Reading the interface of a minibinder for ribosomal protein bL12

The surface covered by this binder was a mostly helical patch, where leucine and valine side chains lay among several lysines, next to a short polar loop. It belonged to the large ribosomal subunit protein bL12 from Flavobacteriales, and the binder was a helical miniprotein of 94 residues.

Target sequence: MIEKLAEQLVNLTVKQVNELAIFLKKEYGIKPETTSVKMENTSSQKEKTYEKEEKNFFNIILKSSGNSKLSVVKLVKEITGKGLKESKDLVDNIPSLLKESVNKKEAEDFKNRFEEIGAEVELK

Starting binder: SMRLIRLLRRFIALLYIAKYVPLNRRDKRRAKRIVRNIKRQARRVGMRDSRYAHDAFDIVVMGDLAEGAIDNGDDVTILIDEARNKLAELEANN

Structure prediction before any mutation:
């Protein structure tokens, strides 16, 4: 069954590709648009009187992508604002600097997000 | 380019199958072979007509990522989104 499906994929016409896409949309409720992640919470910006914190800003260095390269590329694209190709190049050429001068809270959040998907990140 | 449009439609269909249909090891190998064929044909188009070189390369990059994602069973939604955006761009220019 699956071998037959794979052979049919090789031989699909343009019309058949379109029909398959429409069918999948109807049968499985495919939503082709990515749901945008919005920051729902407005953080209150509070001025701080100021302790001298030695590491207020961190560089985020990708050390390993783990097993899920696509998920890591997606997150790299999100945090760097770069295109898909540039983000893939960063993931392919580890260790790579993803972002500079990120505040502590943000750096830890990114680090946690990378670690959730199996990547290894260093804050320097 | 109608050839890149046809390749991209085939690629998108494959990505939808990869997203929603569990693939065993044999089917993963077959799917990756199809992706490699799509990349090869896209490269050929881009080498023969520099007007489409950038578009062809974008398809190759997406294909590279798709092969890894198919291996791992990763969610390919980002690739579907990127491929559909490129398809719309190409269709608008034809």

Every structure and every effect on binding described here came from computation, not from experiment. Each design was made from the best one so far, called the parent, and compared with it.

The first design carried E82Y. In the binder's fourth helix, E82 formed a salt bridge with target K77 and rested against target L84. Relative to the parent, the mutation lowered predicted affinity. The variant could not be placed reliably on the target, but losing the negative charge beside K77 was a plausible cause.

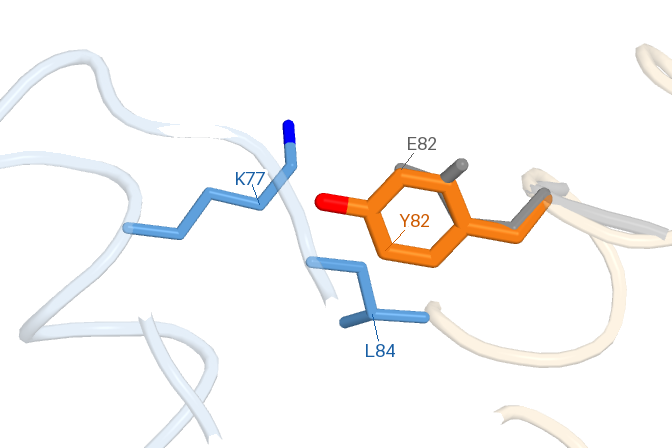
E82Y overlaid on the parent's pose near target K77 and L84, with the old side chain in gray, the new one in orange and target residues in blue. Here and below, any dashes link polar atoms that lie close in one sampled model; the description keeps to bonds found in a majority of the models.

The next mutation was D74E, in the loop between the binder's third and fourth helices, where aspartate hydrogen-bonded to target S68. Predicted binding improved, and this design became the parent. In a shifted pose, the glutamate lay against target S68 and L70 and hydrogen-bonded to the backbone of L70 and S71. Its extra methylene probably let the carboxylate reach backbone NH groups that aspartate could not.

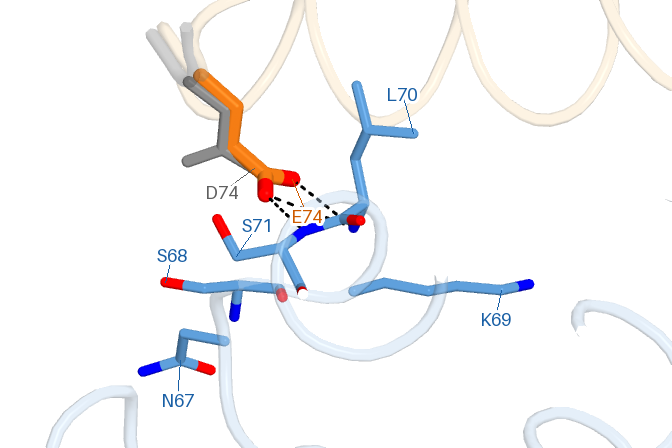
D74E beside target residues N67 to S71.

M47S was then paired with E74D. M47, in the binder's second helix, had no lasting contact with the target, while E74 held the backbone of target L70 and S71. The variant was modelled as a much weaker binder. Aspartate returned to its hydrogen bond with target S68, binder V61 picked up target L84, and S47 made no steady contact. Giving up the backbone hydrogen bonds likely hurt, though removing the methionine may also have affected the binder's fold.

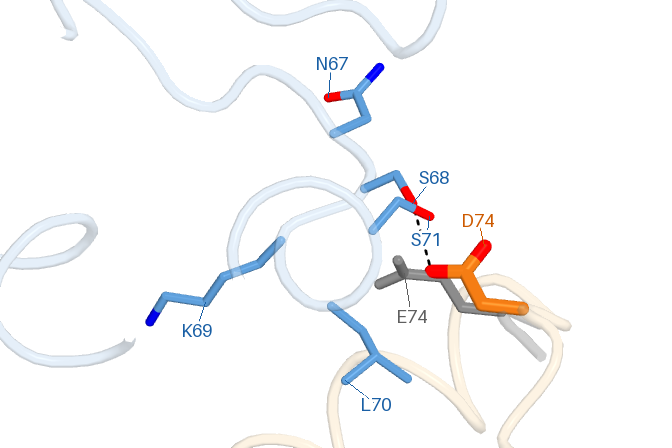
E74D beside target residues N67 to S71.

L65Y changed a leucine in the binder's third helix that nestled among target L70, V73, L84 and K88. Predicted affinity fell far below the parent's. No trustworthy pose emerged, and a large ring with a polar hydroxyl probably fitted this nonpolar site poorly.

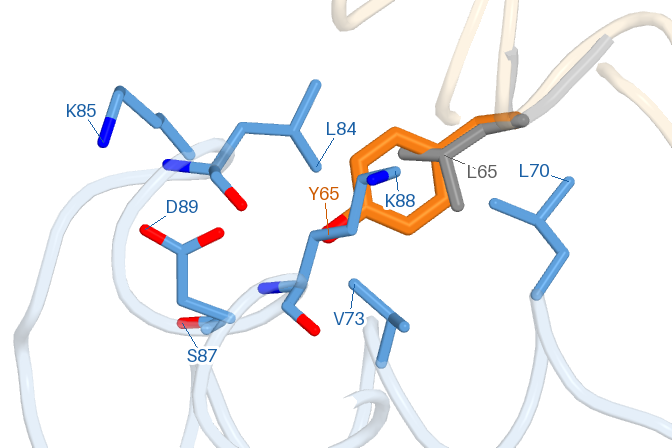
L65Y overlaid on the parent's pose, with target L70, V73, L84 and K88 among its neighbors.

Another design combined M62R with L65F. Binder M62 only grazed target L84, whereas L65 occupied the site just described. Computed binding worsened sharply, and the model found no dependable arrangement. The ring may have been too bulky even without a hydroxyl, or the arginine may have been unwelcome near the target's lysines.

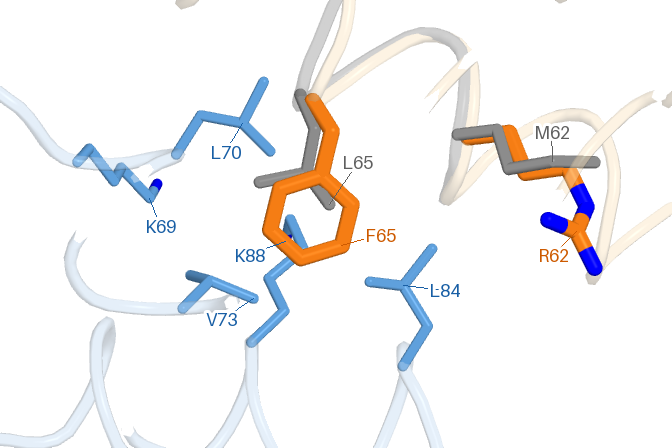
M62R and L65F overlaid on the parent's pose near target K69, L70, V73, L84 and K88.

L79S and E82K altered the binder's fourth helix, where L79 leaned on target L70 and E82 paired with target K77. The variant was predicted to be a severely compromised binder. Its placement was uncertain. Serine offered little nonpolar surface and lysine would put like charges together, so either could have been responsible.

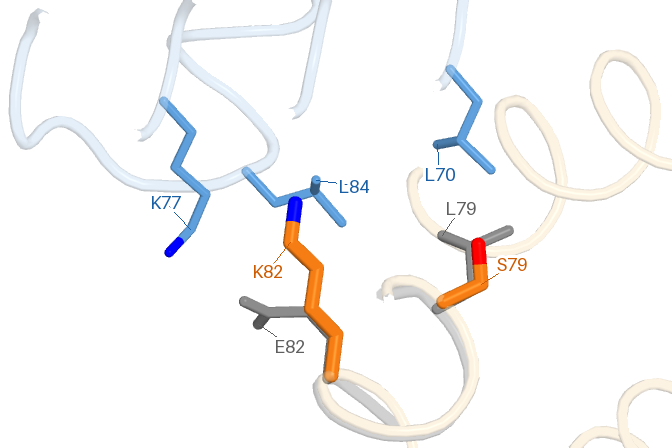
L79S and E82K overlaid on the parent's pose near target L70, K77 and L84.

E74L came with L79F. Both original binder residues touched target L70, and E74 also contacted target S68 and the backbone of S71. Against the parent, the pair greatly reduced predicted affinity. No credible pose was found. Leucine could not replace the glutamate's side-chain hydrogen bonds, and phenylalanine may have crowded L70, but their effects were not separated.

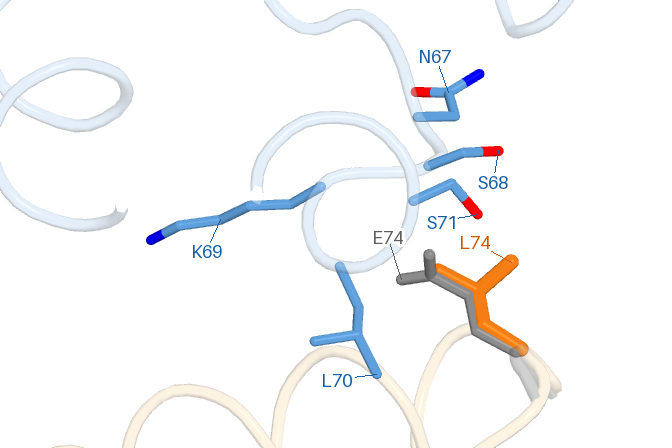
E74L overlaid on the parent's pose beside target residues N67 to S71.

V61I added a carbon to a residue of the binder's third helix that touched target K85. Predicted binding held, and the parent was kept. The pose moved, and isoleucine reached target K88 as well as K85. Extra contact with a flexible lysine apparently counted for little.

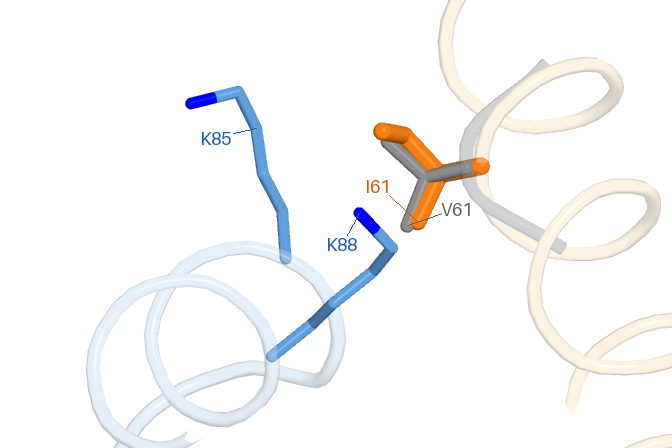
V61I with target K85 and K88.

V61E and L65I were tried together, changing the binder's contact with target K85 and its contact with target L70, V73, L84 and K88. The variant was computed to be a far poorer binder, with no reliable pose. A glutamate near lysines might have looked attractive, but any benefit was hidden in the combined result.

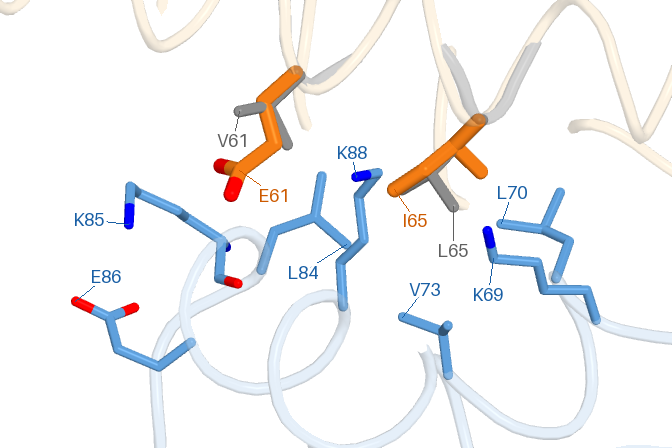
V61E and L65I overlaid on the parent's pose, with target L70, V73, L84, K85 and K88 nearby.

E74V replaced only the binder glutamate that lay on target S68 and L70 and bonded to the backbone of L70 and S71. It lowered predicted affinity by a wide margin. The modelled placement was doubtful, but short, nonpolar valine had neither the reach nor the hydrogen-bond acceptors that this position seemed to need.

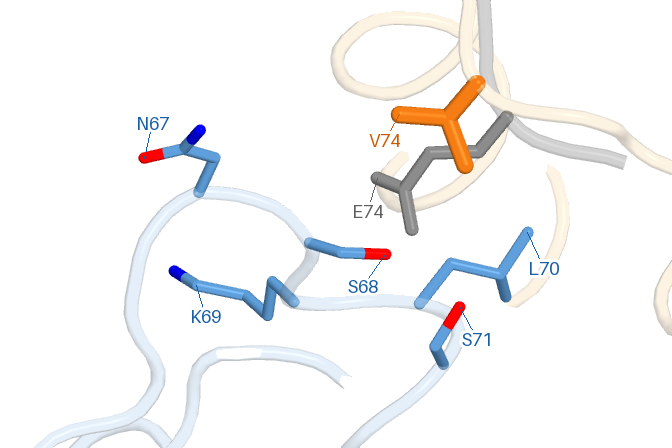
E74V beside target residues N67 to S71.

L65I was next made alone, at the binder leucine surrounded by target L70, V73, L84 and K88. Modelled binding became much worse, again without a convincing pose. Isoleucine has the same volume as leucine but branches closer to the backbone, so shape seemed to matter as well as hydrophobicity. This mutation could have accounted for the earlier loss with V61E by itself.

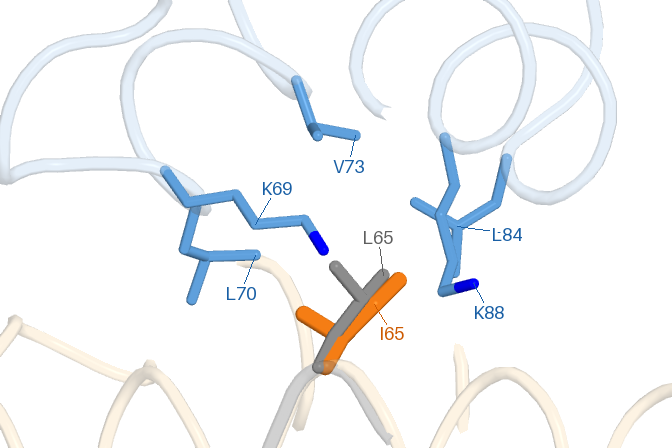
L65I overlaid on the parent's pose near target K69, L70, V73, L84 and K88.

N72H was combined with E82Y. Binder N72, at the end of the third helix, hydrogen-bonded to the backbone of target N67, and E82 formed the salt bridge with target K77. The variant was predicted to bind far more weakly. Histidine merely touched N67, and tyrosine lay against target K77 and L84. Binder V61 gained target L84 and binder E74 gained target K69, while binder A69 lost target L70. Tyrosine could thus be accommodated, but packing apparently did not make up for the two lost polar interactions.

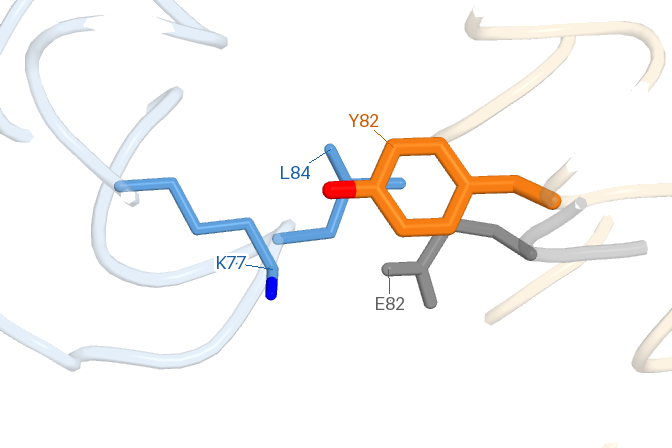
E82Y with target K77 and L84.

F57L changed an aromatic residue of the binder's third helix that rested on target K85. Predicted affinity stayed about level with the parent's, and the mutation was not carried forward. Leucine made the same contact, suggesting that the ring was dispensable.

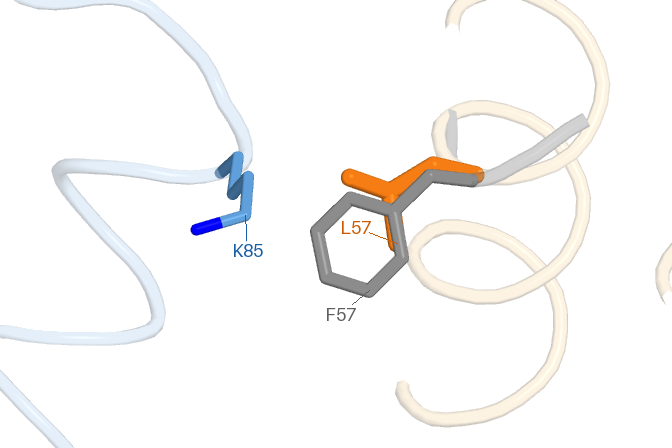
F57L with target K85.

I78V shortened a side chain in the binder's fourth helix that touched target L70 and K74. Predicted binding worsened. Valine kept both partners in a shifted pose, but with one carbon fewer it probably filled the space less well.

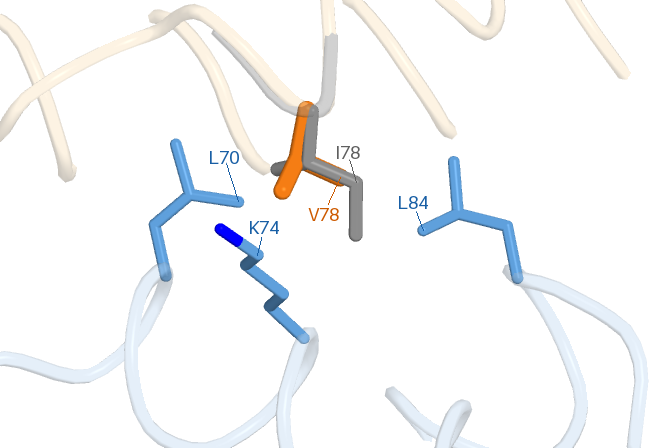
I78V near target L70, K74 and L84, with the parent overlaid on the new pose.

N37S and A69G came together. N37, in the binder's second helix, had no steady target contact, and A69, in its third, sat against target L70. The variant was modelled as an improved binder and became the parent. S37 still had no steady contact, and G69 only brushed L70. As the pose shifted, binder E74 gained a further hydrogen bond to target S71, and binder L65 lost contact with L70. Removing the methyl group may have let the binder settle differently, although neither mutation was tested alone.

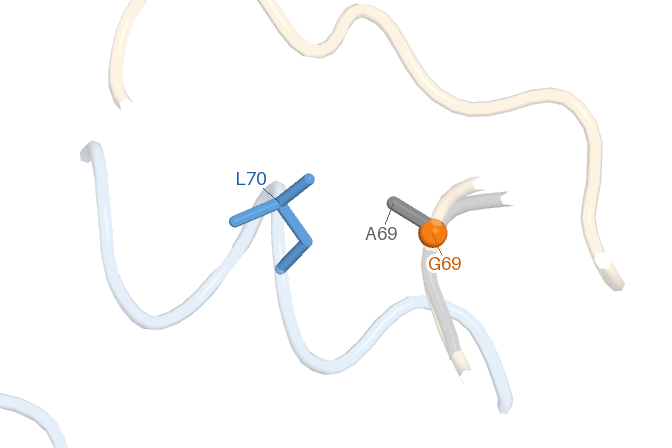
A69G near target L70, with the parent overlaid on the new pose.

N24S changed a binder loop residue with no persistent target contact. It left predicted affinity essentially unchanged, and the parent stayed. Serine made no steady contact either, which fitted a position away from the interface.

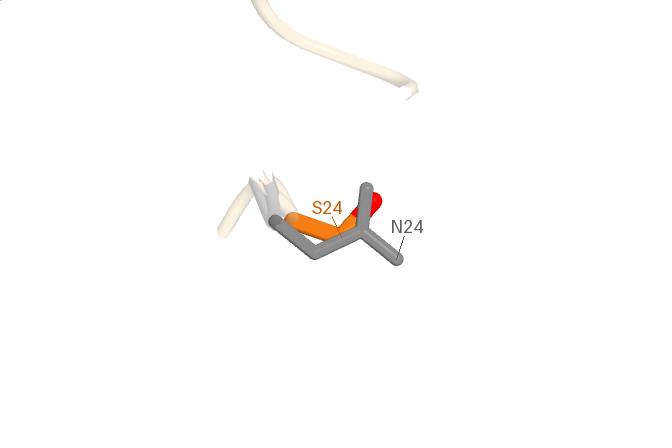
N24S with the parent overlaid on the new pose and no target residue close enough to draw.

R6N and I34L altered the binder's first and second helices, at residues that did not steadily touch the target. Computed binding held, so neither was adopted. The pose shifted, but the new side chains likewise formed no lasting contacts.

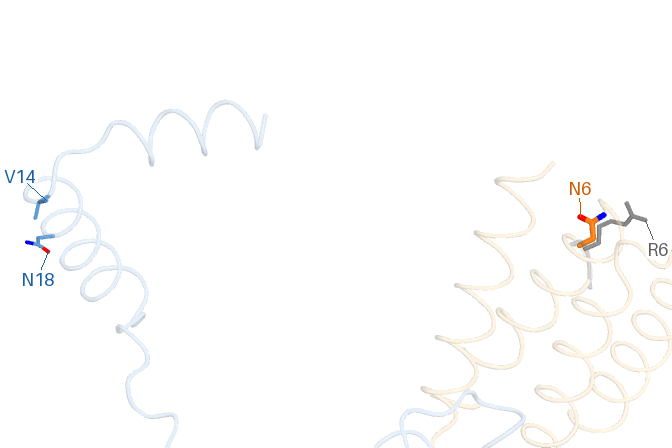
R6N with target V14 and N18.

The best design overall carried N37S, A69G and D74E. It was predicted to bind far better than the starting binder, and its interface was modelled with confidence.

Final binder: SMRLIRLLRRFIALLYIAKYVPLNRRDKRRAKRIVRSIKRQARRVGMRDSRYAHDAFDIVVMGDLAEGGIDNGEDVTILIDEARNKLAELEANN

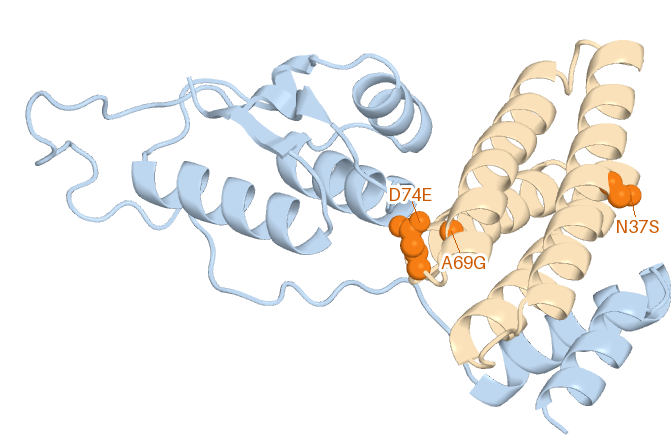
The final complex, with the target in pale blue, the binder in pale orange and the side chains changed from the start as orange spheres.

The predictions favored a binder that combined closely fitted nonpolar side chains with well-placed carboxylates. At binder position 65 they favored leucine, against target V73, L84 and K88, and every design with isoleucine or an aromatic ring there fared much worse. At 74 they favored glutamate, long enough to hydrogen-bond to the backbone of target L70 and S71, over shorter or nonpolar residues. At 82 they favored glutamate opposite target K77, with tyrosine and lysine best avoided, and at 78 isoleucine over valine against target L70 and K74.

Binder L79 on target L70 and binder N72 at the backbone of target N67 also looked worth keeping, although they were changed only in pairs, and the same caution applied to the gain with G69 and S37. Binder positions 57 and 61, beside target K85, tolerated the similar nonpolar side chains tried there.